# Substitutions in an antibody Fv directed at the RRM domain of human ESRP2

The target was an RRM domain of human epithelial splicing regulatory protein 2 (ESRP2).

Target sequence: DCVRLRGLPYTATIEDILSFLGEAAADIRPHGVHMVLNQQGRPSGDAFIQMTSAERALAAAQRCHKKVMKERYVEVVPCST

Starting Fv: VH: QVQLVQSGAEVKKPGASVKVSCKASGYTFTDGFIHWVRQAPGQGLEWMGYIYPDDGRTNYHQNFKDRVTMTRDTSISTAYMELSRLRSDDTAVYYCARSRVTPSGIPGLDPWGQGTTVTVSS VL: DIVMSQSPSSLSASVGDRVTITCKSSQSLYSDYDGKNFLAWYQQKPGKSPKLLIYWASTRASGVPDRFSGSGSGTDFTLTISSLQPEDFATYYCQQSLDGYTFGQGTKLEIK

Co-folded model of the target and the binder:
């Protein structure tokens, strides 16, 4: 019931992730956006998004996989918690 | 061949606006970003912002966000940059340039348009 | 903004010389995810638009002669021209693209 975002821009914010997910952002659990940070406190290129169900996670991945966030396309794949 | 061709030189008075066009050819216009970069006489390069032609989203440098508007018309593969409330220190050559979207990050700006000279004088 | 500092601001050299130009950024340009430094080099001749030479610090753009090479990582980068040709006399700019888009102030390479 989660999705993994890979290839995030180093300038990515939580707001950028929500905008990128669009309609699917409504299916995110409270406090469900978890950005992985590098040693300098910047995005490492990964984030994990806790979704309300496995069905919603799959739908988000199908809709958003390889869509563009800022200057890059981003991979969105289902993952297990 | 991939090309960006810009509109011709402009002479403006302070307080006016200028709109520069950048027509793309030789690639799918919606597959990349169009950046705008200016160069004042004898000075270096200053990045102003970009537009993503696919959905029209923009990112403006803080120094220009109050005065710049970047748009595009995908039916004619053309990007536009409009700068308002012109001042004499806006006198510069304005370039458009493309960046590709890749899975491995930003590979730089290529190609560049030929540049459009904008002169702002009273 | 990430500040980009080039050195030298100008230099004179002869055809056939080996030339190095350096660029230093105020922050690391290395992307852990991509394994790349987001640093590009451009050449600009008087009255002309810039031309991309190198991206990702060391990758030569299509059509750029082998005498141009880029090296470095993190905050310190170098453009090397191994044997200057008459057409290489120009101004060179580095540019970061990790966080925004910032150019160095330029290095003017003149014929001696």
């Amino acid at each position: 019931d989660c999705v993994r975002l890979r290839g995030l821009p180093y300038t990515a914010t939580i707001e950028d992730i929500l905008s990128f997910l669009g309609e699917a952002a409504a299916d995110i659990r409270p406090h469900g956006v978890h950005m992985v940070l590098n040693q300098q406190g910047r995005p490492s290129g990964d984030a994990f998004i806790q979704m309300t169900s496995a069905e919603r996670a799959l739908a988000a991945a199908q809709r958003c996989h390889k869509k563009v966030m800022k200057e890059r396309y981003v991979e969105v794949v289902p993952c297990s918690t | 061949q991939v090309q960006l061709v810009q509109s011709g030189a402009e002479v403006k008075k302070p307080g006016a606006s200028v709109k520069v066009s950048c027509k793309a050819s030789g690639y799918t216009f919606t597959d990349g970003f169009i950046h705008w970069v200016r160069q004042a006489p004898g000075q270096g390069l200053e990045w102003m912002g970009y537009i993503y032609p696919d959905d029209g989203r923009t990112n403006y440098h803080q120094n220009f966000k109050d005065r710049v508007t970047m748009t595009r018309d995908t039916s004619i593969s053309t990007a536009y940059m409009e700068l308002s409330r012109l001042r004499s220190d806006d006198t510069a050559v304005y370039y458009c340039a493309r960046s590709r979207v890749t899975p491995s990050g930003i590979p730089g700006l290529d190609p560049w348009g030929q540049g459009t000279t904008v002169t702002v004088s009273s | 903004d990430i500040v980009m500092s080039q050195s030298p601001s100008s230099l004179s050299a002869s055809v056939g010389d080996r030339v190095t130009i350096t660029c230093k950024s105020s922050q690391s340009l290395y992307s852990d995810y991509d394994g790349k430094n987001f640093l590009a080099w451009y050449q600009q001749k008087p009255g002309k638009s810039p031309k991309l030479l190198i991206y990702w610090a060391s990758t030569r753009a299509s059509g750029v002669p082998d005498r141009f090479s880029g090296s470095g990582s993190g905050t310190d980068f170098t453009l090397t021209i191994s044997s200057l040709q008459p057409e290489d006399f120009a101004t060179y700019y580095c540019q970061q693209s990790l966080d925004g888009y910032t150019f160095g102030q330029g290095t003017k390479l003149e014929i001696k």

The site comprised strand and loop residues in three target segments: R6 to T11, N38 to D46 and V68 to Y73. The starting heavy chain lay against the last segment, while the light chain reached all three. All structures were predictions, and the binding changes came from a model's assessment of those interfaces rather than from measurement.

Binder residues carry the prefix H: (heavy) or L: (light), target residues have no prefix, and numbering is sequential along each chain. Each design was made from, and compared with, the best one up to that point, called the parent.

## L:Y30N and L:Y33W

The first design altered two CDR-L1 tyrosines. L:Y30 had no persistent target contact, whereas L:Y33 lay against R6, G7 and G45 and hydrogen-bonded to the G7 backbone. The pair underperformed the parent in silico and was dropped. No reliable complex was predicted, and the effects of the two substitutions could not be separated.

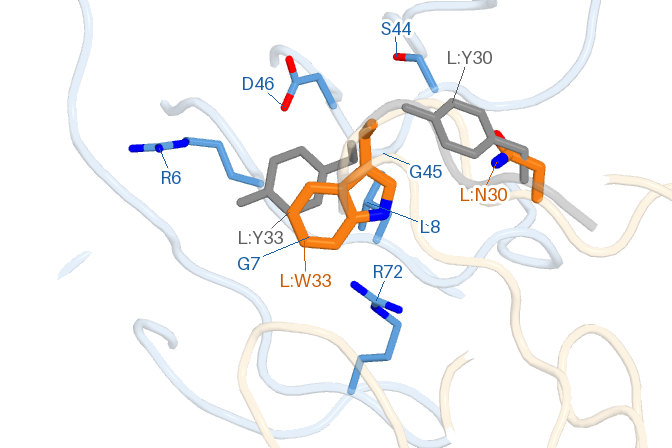
L:Y33W and L:Y30N near target R6, G7, G45 and R72, with old side chains gray, new ones orange and target residues blue. Throughout, dashed lines are the polar contacts of just the one model drawn; some don't hold up in repeat predictions, and the text doesn't count them.

## L:Y30D

L:Y30D alone replaced the same non-contacting tyrosine with aspartate. Computed binding went down, and the parent was retained. The binding orientation was uncertain, and no lost contact of L:Y30 explained the result. The ring may have helped to shape CDR-L1.

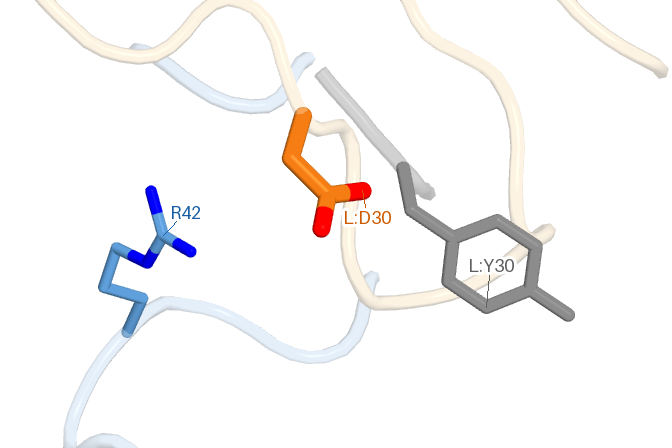
L:Y30D with target R42.

## H:Y52E and L:L98I

This design put an acid in place of H:Y52, which rested on V68 from CDR-H2, and an isoleucine in place of L:L98, which met Y10 from CDR-L3. It scored below the parent and was set aside. The model could not place the Fv with confidence. A carboxylate would probably be a poor partner for valine, although the altered branching at L:98 could also have contributed.

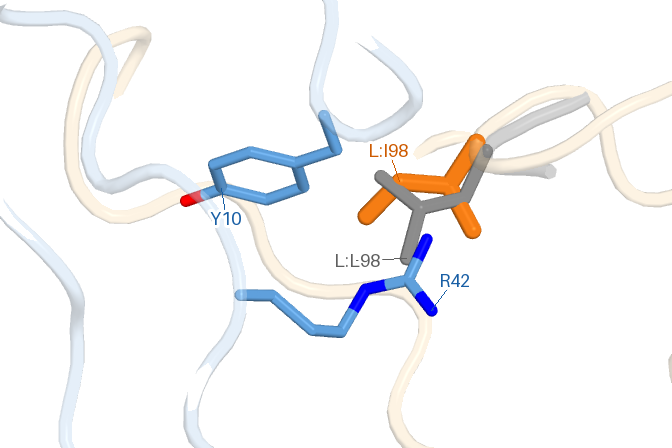
L:L98I overlaid on the parent's pose, with target Y10 and R42.

## L:D34Y

In CDR-L1, L:D34 formed a salt bridge with R72. Replacing it with tyrosine lowered computed binding, so the aspartate stayed. No dependable pose emerged, but a neutral ring could not supply the charge that had paired with the arginine, a likely reason for the decline.

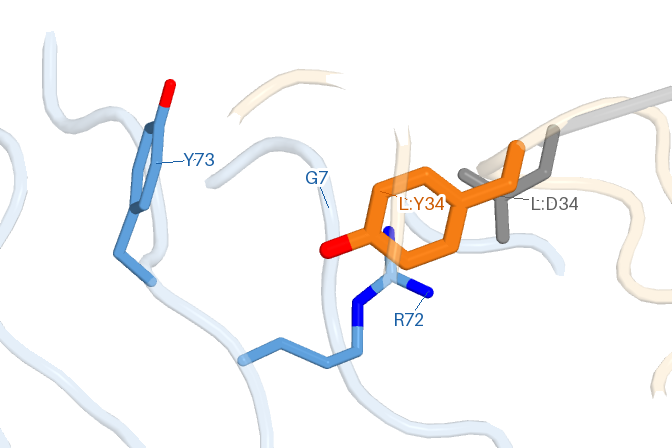
L:D34Y overlaid on the parent's pose, with target G7, R72 and Y73.

## H:Y50R and H:Y52F

Two CDR-H2 tyrosines were exchanged together: H:Y50, which contacted E71, and H:Y52, which contacted V68. The design underperformed in silico and was not kept. Its interface could not be modelled reliably. Arginine near E71 offered charge complementarity in principle, but that may not have compensated for losing the ring at H:50 or the hydroxyl at H:52.

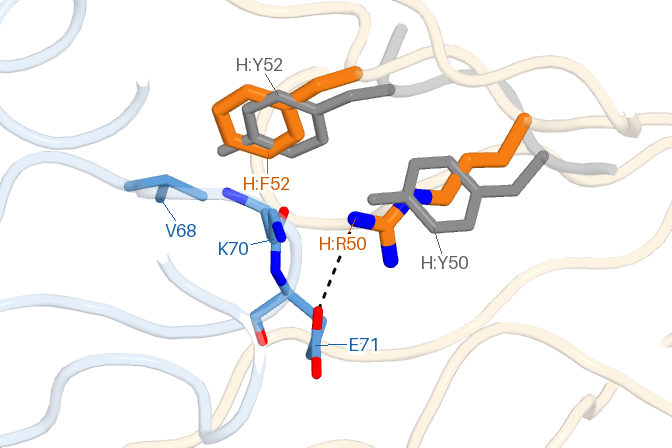
H:Y50R and H:Y52F with target V68, K70 and E71.

## H:T102D

H:T102D added a negative charge to CDR-H3, where the threonine had only grazed Y73. This design scored above the parent and replaced it.

The aspartate's contact with Y73 was equally marginal. Elsewhere, L:Y33 lost its hydrogen bond to the G7 backbone and its contact with G45, so the contacts did not account for the gain. Longer-range attraction to basic target residues such as R72 was one possible cause.

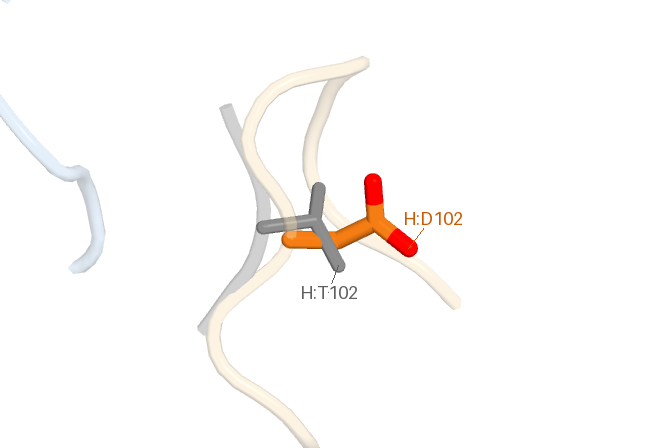
H:T102D, with no target residue near enough to be drawn.

## L:D34L

On the parent carrying H:T102D, leucine replaced L:D34, the salt-bridge partner of R72. Computed binding fell sharply, and the substitution was discarded. The prediction gave no trustworthy complex. Leucine branches much as aspartate does but is nonpolar, so this result, like that for tyrosine, suggested that the charge mattered.

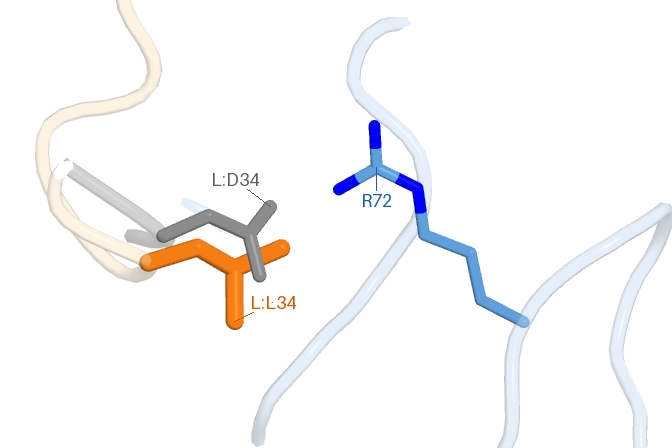
L:D34L with target R72.

## H:Y52W

H:Y52W enlarged the aromatic side chain lying against V68. The design scored below the parent, which was retained. Tryptophan still contacted V68 and gained no other partner, leaving the decline without an evident structural cause.

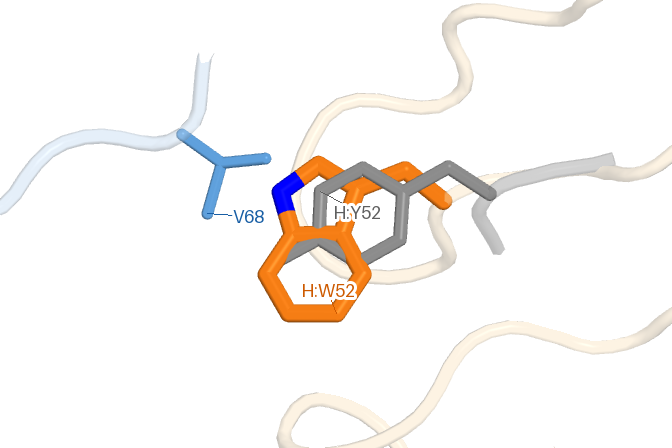
H:Y52W with target V68.

## H:R100E and L:Y101R

H:R100E reversed the charge of a CDR-H3 residue that made no lasting target contact. L:Y101R replaced a CDR-L3 tyrosine that had hydrogen-bonded to E71 in the starting design but only brushed it in the current parent. Together they outperformed the parent in silico by a wide margin, and both were carried forward.

L:R101 formed a salt bridge with E71, while H:E100 remained without a steady partner. H:D102 now lay against R72, formed a salt bridge with it and made a backbone-to-backbone hydrogen bond with E71. In exchange, H:Y50 lost a hydrogen bond to E71, H:P103 its contact with Y73, and H:I106 its contact with E71.

The new charge pair at E71 was a plausible source of the gain. However, removing a positive charge from CDR-H3 may also have eased that loop's approach to R72, and neither substitution was tested alone.

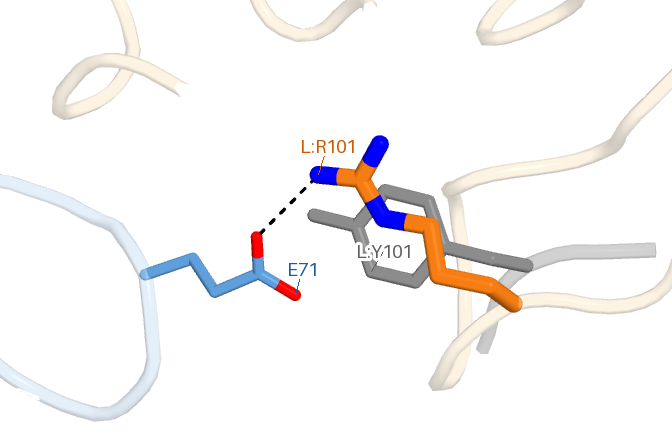
L:Y101R with target E71.

## H:V101Y

Tyrosine was substituted for H:V101, a CDR-H3 residue nestled against R72 and Y73. Computed binding went down steeply, and the valine was kept. No convincing pose was found, possibly because the much larger ring did not fit the space the valine had occupied.

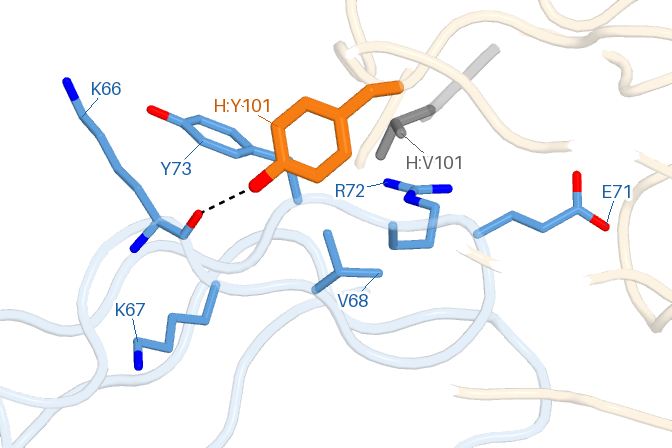
H:V101Y with target residues including V68, E71, R72 and Y73.

## L:D34A

L:D34A trimmed the side chain that paired with R72 to a methyl group. It scored far below the parent and was rejected. The bound arrangement was again uncertain. Because alanine was unlikely to cause crowding, the simplest explanation covering tyrosine, leucine and alanine was loss of the carboxylate.

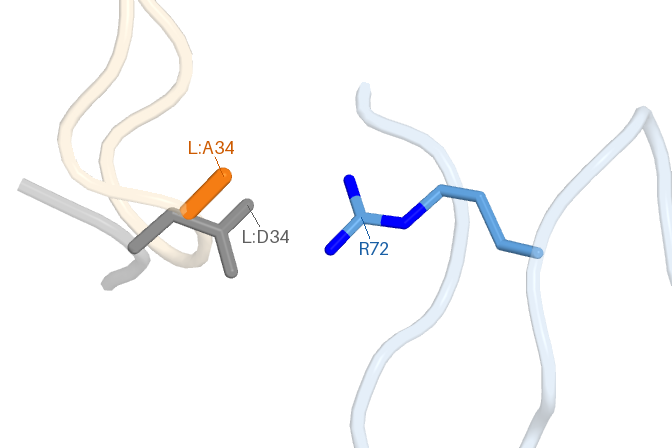
L:D34A with target R72.

## H:V101Y and L:D32S

This design combined tyrosine at H:101, where valine contacted R72 and Y73, with serine at L:32 in CDR-L1, where aspartate hydrogen-bonded to N38 and formed a salt bridge with R42. It underperformed heavily in silico, leaving the parent in place. No reliable contacts could be assigned. H:V101Y alone had already caused a large decline, so little could be inferred about L:D32S.

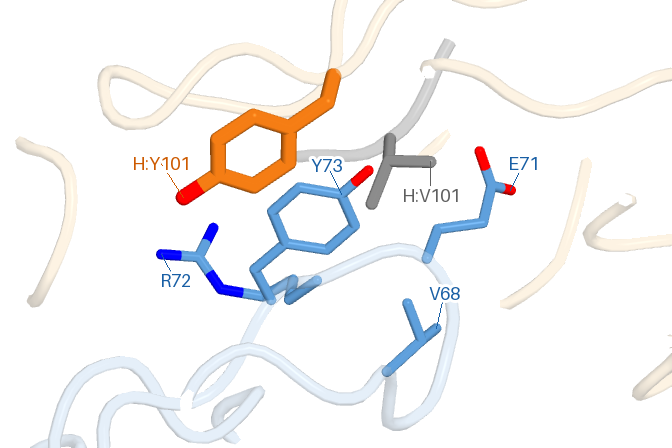
H:V101Y with target V68, E71, R72 and Y73.

## L:L98Q

L:L98Q exchanged the leucine beside Y10 for a polar amide. Computed binding decreased, and the substitution was not adopted.

Glutamine maintained the contact with Y10, but H:P103 no longer rested on R72, L:D32 lost its salt bridge with R42, and L:Y33 lost a hydrogen bond to the L8 backbone. Leucine probably suited the aromatic ring better and may have helped to seat the surrounding loops.

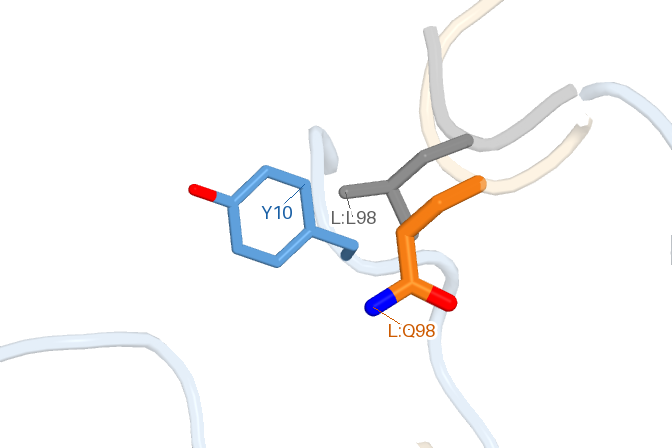
L:L98Q with target Y10.

## H:F33K

In CDR-H1, H:F33 lay across K70 and E71. The design with lysine there scored far below the parent and was abandoned. The model settled on no credible complex. Although lysine might have paired with E71, it removed a flat nonpolar surface and brought a positive charge near K70, either of which could have been costly.

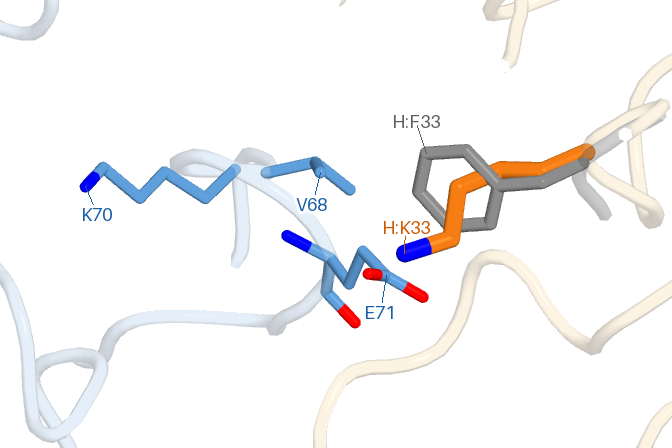
H:F33K overlaid on the parent's pose, with target V68, K70 and E71.

## H:R57K

H:R57K conserved the charge of a CDR-H2 arginine that both leaned on V68 and hydrogen-bonded to its backbone. The design underperformed in silico, so the arginine remained.

Lysine made no consistent target contact. H:H35 and H:S99 gained hydrogen bonds to E71, and H:I106 regained contact with it, but H:D102 lost its backbone bond to E71 and its packing and salt bridge with R72. The position appeared to depend on the reach and hydrogen-bonding geometry of arginine, beyond its charge.

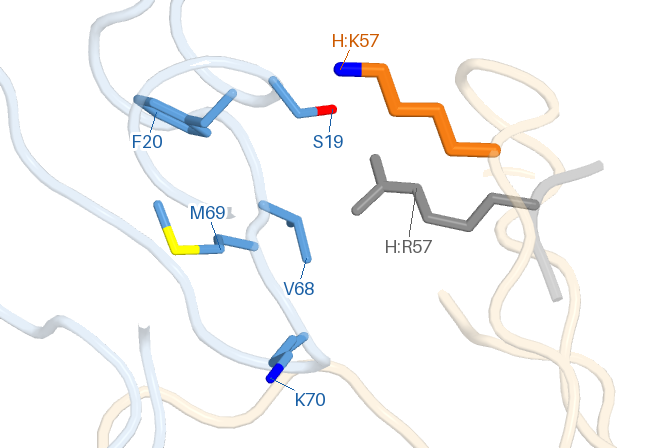
H:R57K with target S19, F20, V68, M69 and K70.

## L:S31Y

L:S31Y placed an aromatic ring at a CDR-L1 position where serine had no regular contact with the target. Computed binding went up, and this design became the parent.

The tyrosine hydrogen-bonded to the L8 backbone and lay against P9, Y10, P43 and G45. Nearby, L:Y33 gained contact with R6 and gave up its own bond to the L8 backbone. The salt bridges from H:D102 to R72 and from L:D32 to R42 were also lost. Proline rings and exposed glycine backbone make good surfaces for an aromatic side chain, and covering them apparently outweighed these losses.

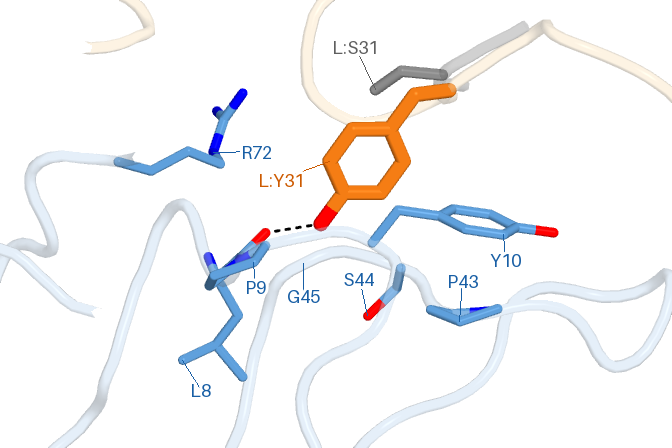
L:S31Y with target residues including L8, P9, Y10, P43 and G45.

## H:Y52W on the L:S31Y parent

Tryptophan was tried again at H:52, where tyrosine still contacted V68. The design scored about level with the parent and did not replace it. As before, tryptophan kept the V68 contact. Its earlier penalty therefore seemed to depend on the rest of the binder, although the larger ring offered no advantage in either setting.

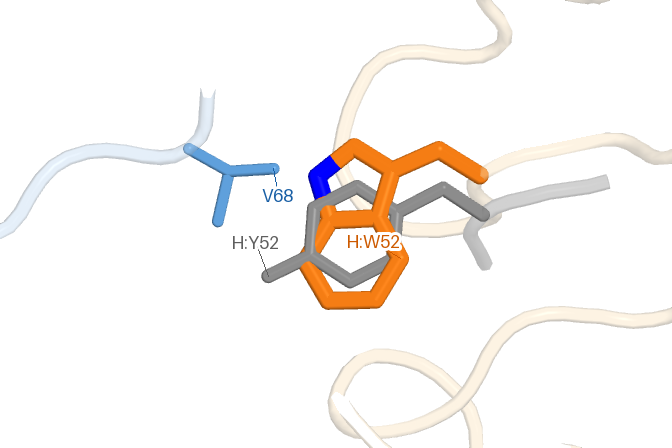
H:Y52W beside target V68.

## The final design

The best design carried H:R100E, H:T102D, L:S31Y and L:Y101R. It far outperformed the starting Fv in silico, and its interface was predicted with confidence.

Final Fv: VH: QVQLVQSGAEVKKPGASVKVSCKASGYTFTDGFIHWVRQAPGQGLEWMGYIYPDDGRTNYHQNFKDRVTMTRDTSISTAYMELSRLRSDDTAVYYCARSEVDPSGIPGLDPWGQGTTVTVSS VL: DIVMSQSPSSLSASVGDRVTITCKSSQSLYYDYDGKNFLAWYQQKPGKSPKLLIYWASTRASGVPDRFSGSGSGTDFTLTISSLQPEDFATYYCQQSLDGRTFGQGTKLEIK

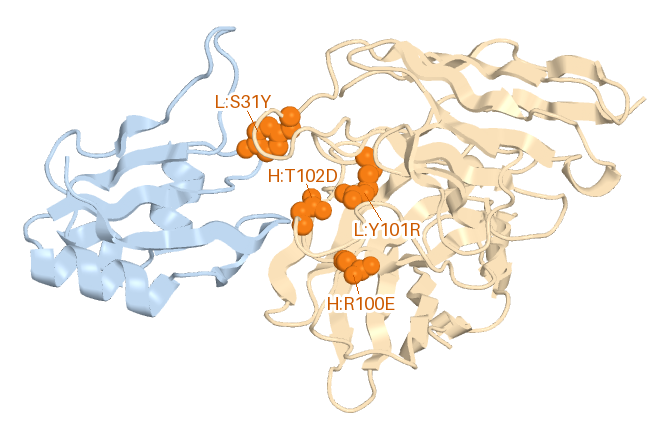
The whole final complex, with the target pale blue, the binder pale orange and the side chains that differ from the start as orange spheres.

## What the predictions favored against this target

Around E71 and R72, the predictions favored complementary charges. The clearest case was the acid at L:34 facing R72, where large, medium and small neutral replacements all lowered computed binding. Arginine at L:101 paired with E71, though its benefit was shown only together with H:R100E. Aspartate was preferred to threonine at H:102, where it finally contacted R72 and made backbone hydrogen bonds with E71 and Y73, without retaining a salt bridge.

Along V68 to Y73, the preferred heavy-chain side chains were an aromatic ring at H:33, a compact valine at H:101 and an arginine reaching the V68 backbone from H:57. Tyrosines remained at H:50 and H:52, with less direct evidence for their necessity. On the target loops around P9 and P43, the model favored tyrosine at L:31, combining ring packing with a backbone hydrogen bond, and nonpolar leucine at L:98 against Y10. L:D32, L:Y33 and L:D99 completed this side of the interface but were never varied alone.

The predictions argued most strongly against neutralizing L:34, placing a bulky ring at H:101 or putting lysine at H:33. They also disfavored lysine at H:57, glutamine at L:98 and aspartate at L:30, even though the original L:Y30 made no steady contact with the target.